A methionine on one of the β-strands of the target, a VOC domain-containing protein, offers a flexible, nonpolar side chain where the CDR2 and CDR3 loops of the starting nanobody meet. Around it lie a tyrosine, several aliphatic residues and a few acidic ones.

The target sequence is: MKSLNNLECVTLFVDDLARARAFYESVFDARPIYSDAVCSVIGLGGVMVNLLQETEALQLVQPVVPAASSAGPRMLMTIRVGDVDDACERLRQNGVDLVNGPIDRPWGRRTAAFSDPSGHMWEIAQEIPS

The starting nanobody is: QVQLVESGGGSVQPGESLRLSCQASGRSFSTFDFAWYRQAPGKQRELVARINILGVTEYGDSAWGRFTISRDNTRNTVYLQMTSLNVEDTAVYYCNGYEYEFSASGKRGNYWGRGTQVTVSS

Modelled complex:
């Protein structure tokens, strides 16, 4: 059959849906395409990001138990932007502290990273012209 | 609780075009993925095209480059624009709606229309 190459949705388990919803709407300037009492979904390009209240996660991943938000990051999601410094200024205006950067990386990108309120890590990146 | 009704089928000559429509009624249209499938006599049903909630499309091998799926959430309608039809496209075309489940407590729904006949003959 066809390869597993169509990433449709990333589900982020969040500890406080109201807080997560507010963060993503403000910081990503994104309105939900779907919202109810336990989840809120935004579109980022061609991928859905589903903010799911973590109490709902057990039924999705059982018998595995989801880690607590305090366990530290295990994923980094990267967004390509045209200008990392401008994006960092918008993050600052929204009250977001950077975890690292902006910094030129030896692999030819300028990057910065931040965390959402539930501990999910995001990177913004731009190509450095050579 | 969701009904899908196809229309726009008919008989055409090779090289001509047809536009199929699928009208959805019932629950929220905007939270469904939609697809067109087809089944020719003596063959298994095959995917023609799929469109998700975000409007991202996927095409079966036989439809690539000739068919276009689209959706109009204000009219609760899914379309299949077919061009450059040939005799191998003769089939019953079915609209499929799949209710996207965003939480473990939701129930998935998978709905099929009754189909519309497309016949391509010289």
């Amino acid at each position: 059959m066809k390869s597993l190459n169509n990433l449709e949705c990333v589900t982020l388990f969040v500890d406080d849906l109201a807080r997560a919803r507010a963060f993503y709407e403000s910081v990503f300037d994104a309105r939900p395409i779907y919202s109810d009492a336990v989840c809120s979904v935004i579109g980022l390009g061609g991928v859905m990001v589903n903010l799911l209240q973590e109490t709902e996660a057990l039924q999705l991943v059982q018998p595995v138990v989801p880690a607590a938000s305090s366990a530290g990051p295990r994923m980094l999601m990267t967004i390509r932007v045209g200008d990392v410094d401008d994006a960092c200024e918008r993050l600052r205006q929204n009250g977001v502290d950077l975890v690292n950067g902006p910094i030129d990386r030896p692999w030819g990108r300028r990057t910065a990273a931040f965390s959402d309120p539930s501990g999910h890590m995001w990177e913004i990146a731009q190509e450095i012209p050579s | 609780q969701v009904q899908l009704v196809e229309s726009g089928g008919g008989s055409v000559q090779p090289g001509e075009s047809l536009r199929l429509s699928c009208q959805a009624s019932g629950r929220s249209f905007s939270t469904f993925d939609f697809a067109w499938y087809r089944q020719a006599p003596g063959k298994q049903r095959e995917l023609v095209a799929r469109i998700n909630i975000l409007g991202v499309t996927e095409y079966g091998d036989s439809a690539w480059g000739r068919f276009t799926i689209s959706r109009d959430n204000t009219r609760n309608t899914v379309y299949l624009q077919m061009t450059s039809l040939n005799v191998e496209d003769t089939a019953v075309y079915y609209c499929n709606g799949y209710e996207y489940e965003f939480s473990a407590s939701g129930k998935r729904g998978n709905y099929w229309g009754r189909g519309t006949q497309v016949t391509v003959s010289s």

Numbering is sequential along each chain and follows no antibody scheme. The methionine is target M48, and binder I53 and L54 in CDR2 and Y100 and F102 in CDR3 all rest against it. Elsewhere, binder T31 touches target Y34, binder V56 touches target G46, and binder D33 sits near the like charge of target E8. All structures and binding effects here are computed estimates that experiments would have to confirm. Substitutions are always in the binder, and each mutant is compared with the baseline, the best design up to that point.

## G106→N

G106 in CDR3 has no stable contact with the target. Replacing it with asparagine leaves the design essentially level by the score, and the baseline stands. The new side chain lies against target Y34, but that added contact apparently brings little net benefit.

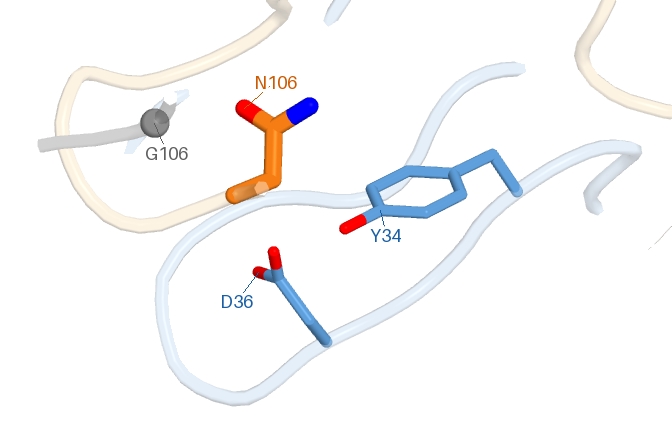
G106→N is shown near target Y34 and D36, with the old side chain gray, the new one orange and target residues blue. Here and below, any dashes link polar atoms that lie close in one sampled model; the text counts only contacts that most of the models share.

## Y100→H/E101→R

In CDR3, Y100 hydrogen-bonds to target E8 and packs against E8 and M48, while E101 has no lasting partner. The double mutant is superior by the score and becomes the baseline. H100 only grazes those target residues and R101 makes no stable contact, so the contacts do not explain the gain. Exchanging a negative charge for a positive one might suit a site bearing E8, D36 and E56, but neither substitution is tested alone.

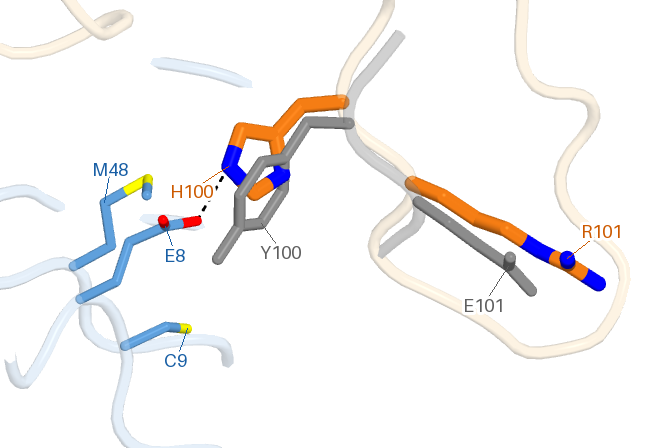
Y100→H/E101→R appears with target E8, C9 and M48.

## A104→S/S105→L

Further along CDR3, A104 touches target Q59 and S105 hydrogen-bonds to target E56, both helical residues. By the score this mutant is superior, and both substitutions are carried forward.

S104 now holds target E56 through hydrogen bonds involving both side chain and backbone, while L105 covers target D36, A37 and V38. Binder S103 gains a hydrogen bond to target D36 and packing against C39, although binder L54 loses touch with target I33. The pair probably lets the loop seat better, with a small polar residue facing the helix and a larger nonpolar one covering the target's loop.

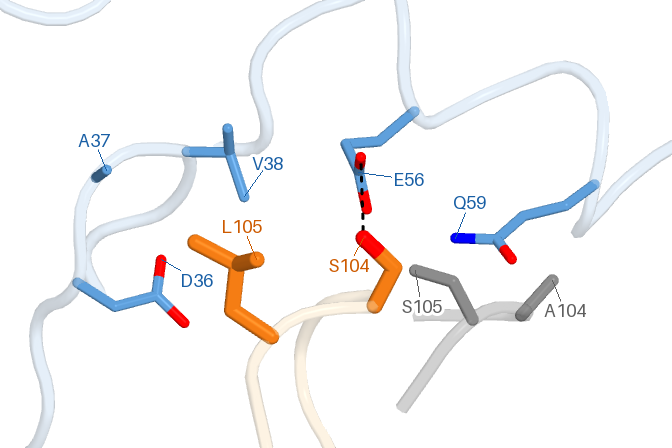
A104→S/S105→L is shown with target D36, A37, V38, E56 and Q59, the old binder overlaid on the new pose.

## H100→Y/G106→H

H100 lightly brushes target E8 and M48, as G106 does target Y34 and D36. Restoring the tyrosine while adding a histidine proves inferior by the score, so neither is kept. Y100 recovers its hydrogen bond and packing with target E8, and H106 leans on target Y34. Stripping water from these polar groups may cost more than the contacts return, though either substitution could be responsible.

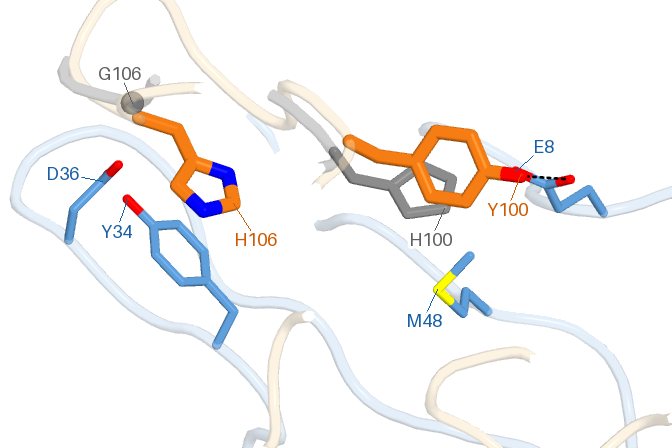
Target E8, Y34, D36 and M48 are drawn around H100→Y/G106→H.

## I53→F/F102→L

I53 in CDR2 packs against target I33 and M48. F102 in CDR3 lies among target Y34, V41, M48 and N50, with a backbone hydrogen bond to N50. The mutant is far inferior by the score and is discarded. Its position on the target cannot be modelled reliably, so no new contacts can be described. Crowding at position 53 and loss of the ring at 102 are both plausible causes.

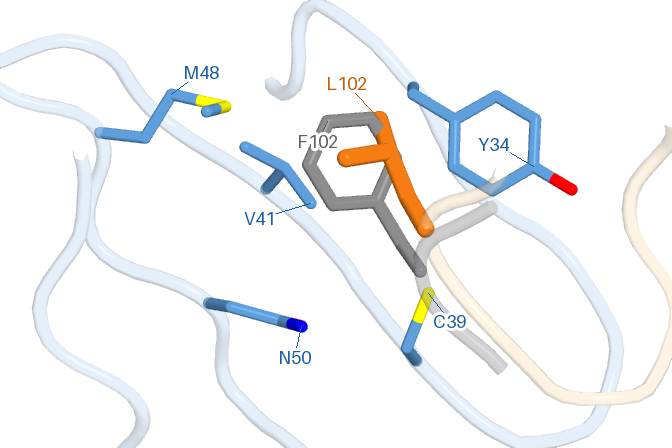
The F102→L substitution of this pair is shown with target Y34, V41, M48 and N50.

## S103→N/S104→E

S103 hydrogen-bonds to target D36 and touches C39, and S104 bonds to target E56. Replacing both serines gives a design far inferior by the score, and the baseline retains them. N103 still bonds to target D36 but packs against V38, and E104 finds no stable partner. Binder L105 loses target D36 and A37, while L54 regains target I33. Repulsion between the new glutamate and target E56, extra bulk at 103, or both may displace the loop.

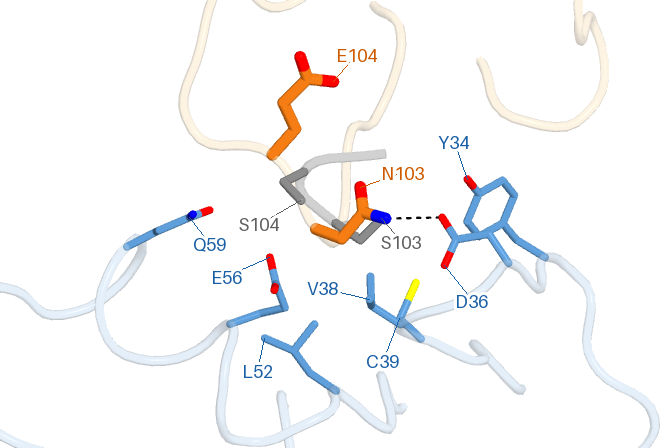
S103→N/S104→E appears beside target D36, V38, C39 and E56.

## S104→Q/L105→I

This mutant alters S104, the partner of target E56, and L105, which covers target D36, A37 and V38. It comes out inferior by the score and is dropped. I105 touches the same residues as the leucine, whereas Q104 bonds to and packs against target Q59 in place of E56. Glutamine may be too long to reproduce the serine's bonds, although the branching of isoleucine could also contribute.

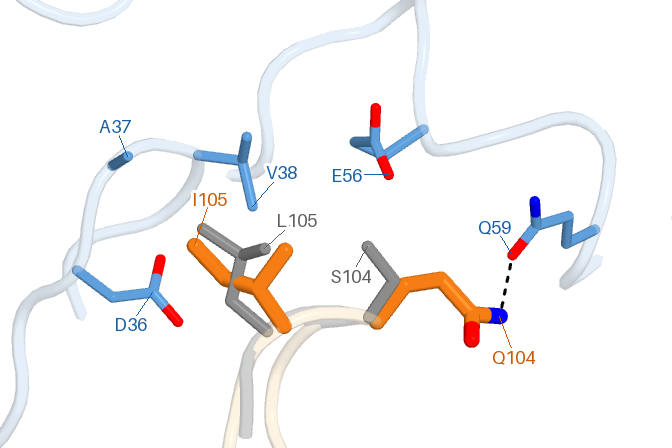
S104→Q/L105→I is drawn with target D36, A37, V38, E56 and Q59.

## E58→F

E58 in CDR2 makes no persistent contact with the target. With phenylalanine there, the score is about the same, and the glutamate stays. F58 also lacks a stable partner, which suggests that the position is too peripheral for a ring to find useful packing.

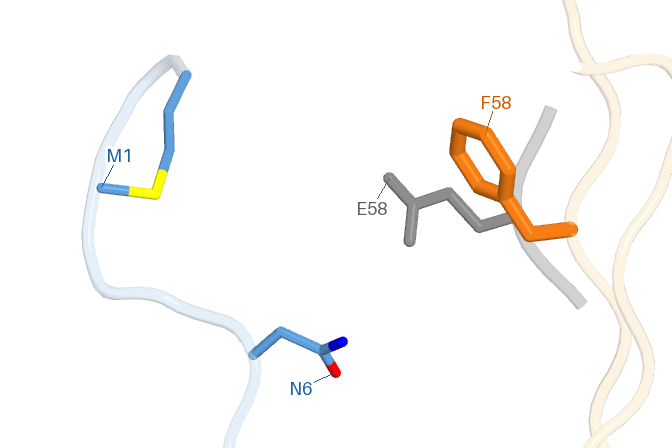
E58→F is shown with target M1 and N6.

## S103→I

Here S103 alone is replaced, removing a small polar residue that bonds to target D36 and fits against C39. The result is far inferior by the score and is not retained. I103 reaches target V38, L52, Q59 and L60, but the D36 bond is gone. Binder S104 also loses its bonds to target E56, and F102 its packing against target N50. The bulky, branched side chain seems to make its own contacts at the expense of its neighbours' alignment.

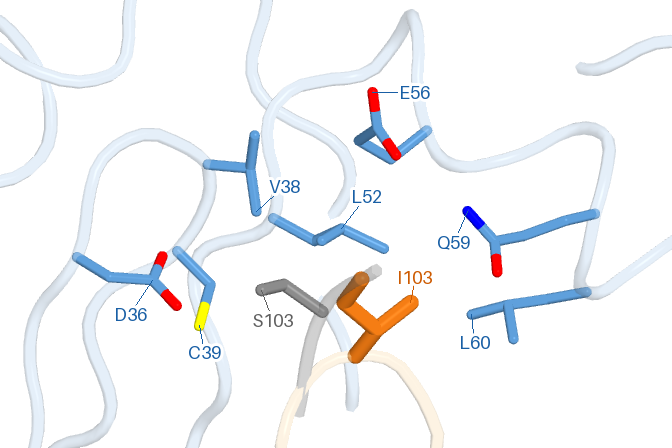
S103→I appears among target D36, V38, C39, L52, E56, Q59 and L60.

## T31→V/S103→Q

T31 in CDR1 rests on target Y34, and S103 engages target D36 and C39. By the score the mutant is far inferior, leaving the baseline in place. V31 keeps the Y34 contact, and Q103 keeps a bond to D36 while packing against V38. Once more, binder S104 releases target E56 and F102 loses packing with target N50. The resemblance to S103→I points to excess size at 103, though a cost from V31 is not excluded.

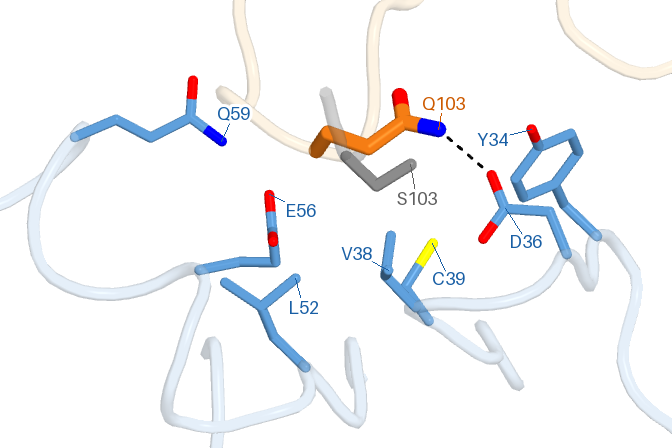
The S103→Q substitution is shown with target D36, V38, C39 and E56.

## F102→I

The aromatic F102 spans target Y34, V41, M48 and N50 and makes a backbone bond to N50. Isoleucine in its place is far inferior by the score and is rejected. No dependable model of the complex emerges. A shorter, β-branched side chain is probably a poor replacement for a flat ring lying across these strands.

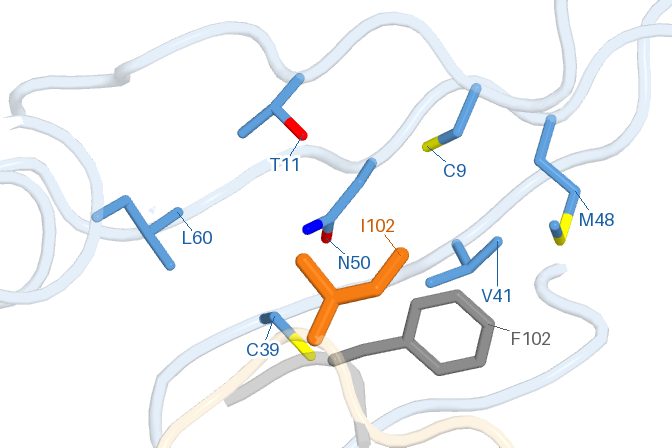
F102→I is drawn with target residues including C39, V41, M48 and N50.

## F102→L

Leucine is now tried alone at F102, in the same patch of target Y34, V41, M48 and N50. This mutant too is far inferior by the score, so phenylalanine remains. L102 preserves the backbone bond to N50 and touches Y34 and V41, but no longer packs against M48 or N50. Binder S104 also loses its backbone bond to target E56. Hydrophobicity alone appears insufficient without the reach and shape of the ring.

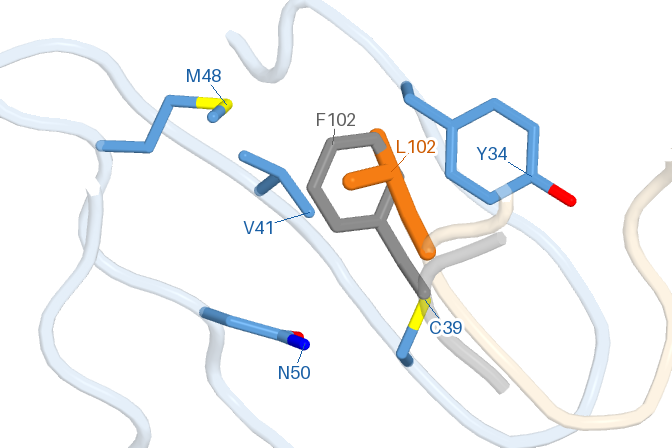
Target Y34, C39, V41, M48 and N50 surround F102→L.

## R101→K/G106→N

R101 has no stable target contact, and G106 only skims target Y34 and D36. The mutant is comparable to the baseline by the score and is not adopted. K101 keeps the positive charge and is likewise unengaged. N106 settles against target Y34, while binder F102 loses packing with target N50. These changes may be minor or may offset each other.

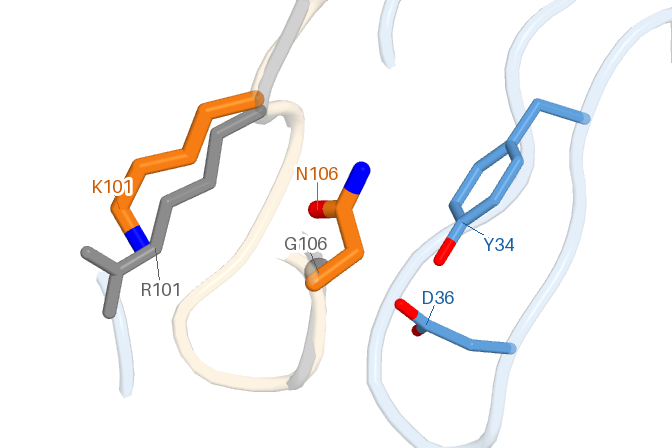
R101→K/G106→N appears with target Y34 and D36.

## I53→P

I53 in CDR2 touches target I33 and M48. Proline here is superior by the score and enters the baseline. P53 itself contacts only M48, but binder L54 now packs against target I33, and S30 in CDR1 gains a hydrogen bond to the I33 backbone. The benefit is plausibly indirect: proline is compact and restricts the backbone, which may let nearby residues settle against the target strand.

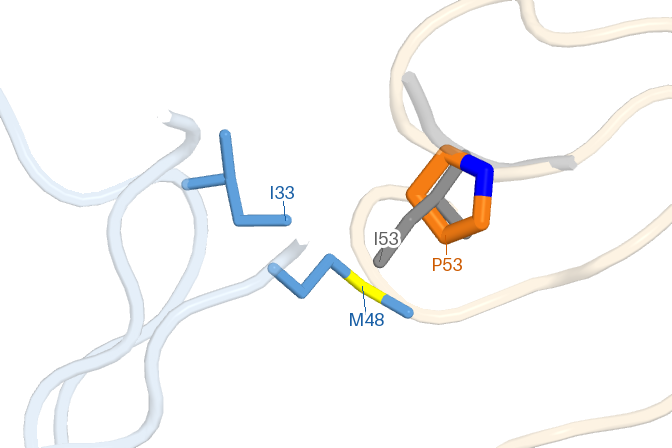
I53→P is shown beside target I33 and M48.

## L54→T/F102→V

L54 spreads over target I33, G43, G46, V47 and M48, while F102 occupies its patch of Y34, V41, M48 and N50. Shortening both makes the design far inferior by the score, and neither change is kept. T54 hydrogen-bonds to the backbone of target G46 but packs only against G46 and M48. V102 retains target Y34, V41 and the backbone bond to N50, yet loses packing with M48 and N50. Reduced nonpolar coverage is the likely cause, with the share of each position unresolved.

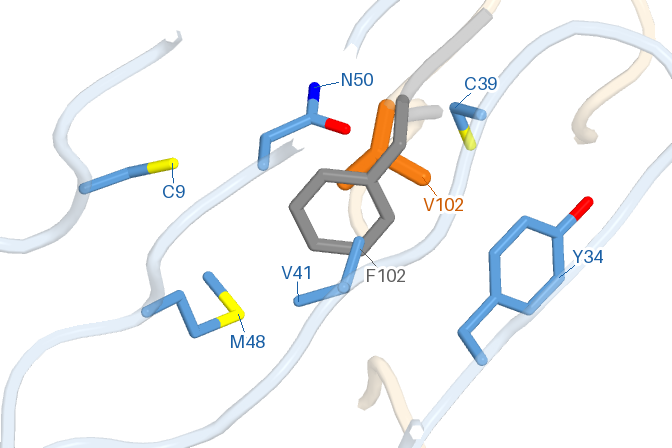
The F102→V substitution is drawn with target Y34, V41, M48 and N50.

## L54→V/E58→M

L54 lies across target I33, G43, G46, V47 and M48, whereas E58 has only a glancing contact with target N6. The score places this mutant as inferior, and the baseline holds. V54 reaches only G46 and M48, and M58 has no stable partner. Since position 58 tolerates phenylalanine in an earlier mutant, the shorter side chain at 54 is the likelier cause.

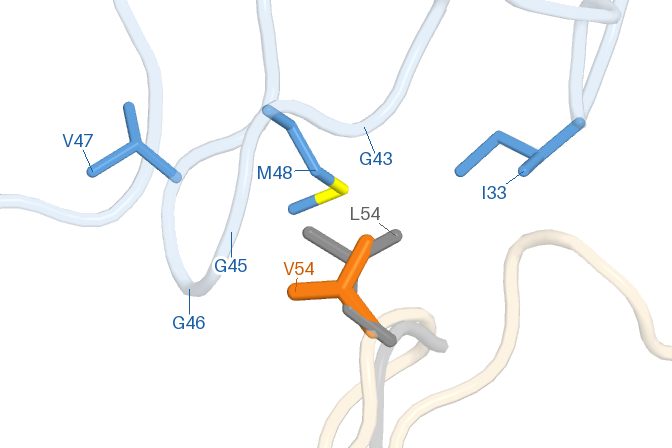
The L54→V substitution appears with target I33, G43, G46, V47 and M48.

## S30→T

S30 in CDR1 hydrogen-bonds to the backbone of target I33. Threonine is roughly equivalent by the score, so serine is retained. T30 makes the same bond, suggesting that either hydroxyl serves and the extra methyl group matters little.

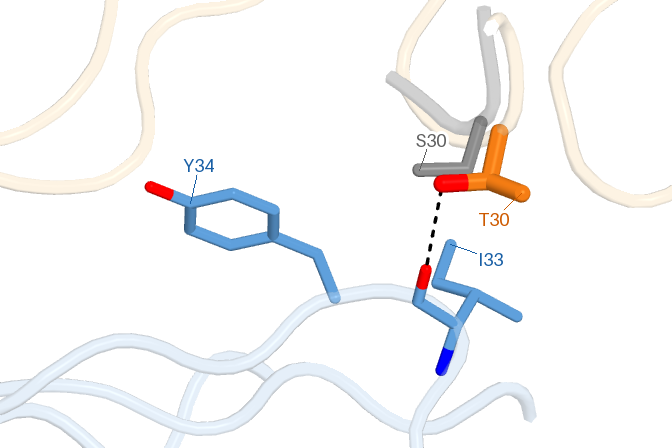
S30→T is shown near target I33 and Y34.

## The resulting design

The best design overall carries Y100→H/E101→R, A104→S/S105→L and I53→P. It is far superior to the starting nanobody by the score, and its interface is predicted with confidence.

Its sequence is: QVQLVESGGGSVQPGESLRLSCQASGRSFSTFDFAWYRQAPGKQRELVARINPLGVTEYGDSAWGRFTISRDNTRNTVYLQMTSLNVEDTAVYYCNGYEHRFSSLGKRGNYWGRGTQVTVSS

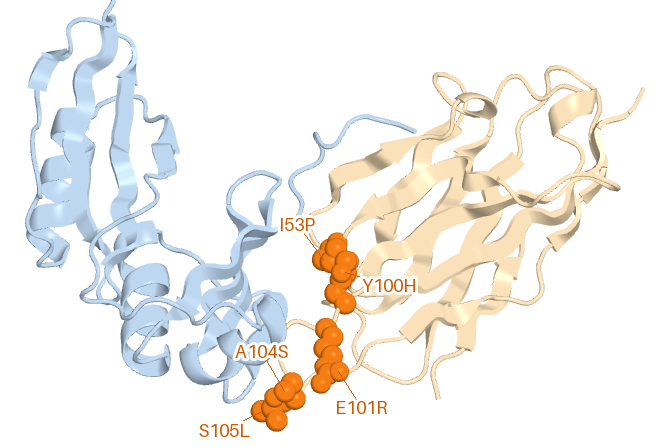
The whole final complex shows the target in pale blue and the binder in pale orange, with side chains that differ from the start as orange spheres.

The predictions favor a binder that covers the nonpolar surface around target M48 from both CDR2 and CDR3. Phenylalanine at binder position 102 spans target Y34, V41, M48 and N50, and no aliphatic replacement tried comes close. In CDR2, proline at 53 is favored, apparently with a full-length leucine at 54 to reach from target I33 to M48. At the edges, a hydroxyl at binder position 30 bonds to the target's I33 backbone, while T31 and V56 touch target Y34 and G46.

Beside the phenylalanine, the predictions favor small hydrogen-bonding residues: serines at 103 and 104 for target D36 and E56, followed by leucine at 105 over target A37 and V38. Histidine at 100 with a basic residue at 101 is also preferred, although neither makes firm contact. The changes tried at 58 and 106 bring no evident gain. For predicted binding, the things to avoid are removing the ring at 102 and enlarging 103, and probably also shortening 54 or placing a long or acidic side chain at 104.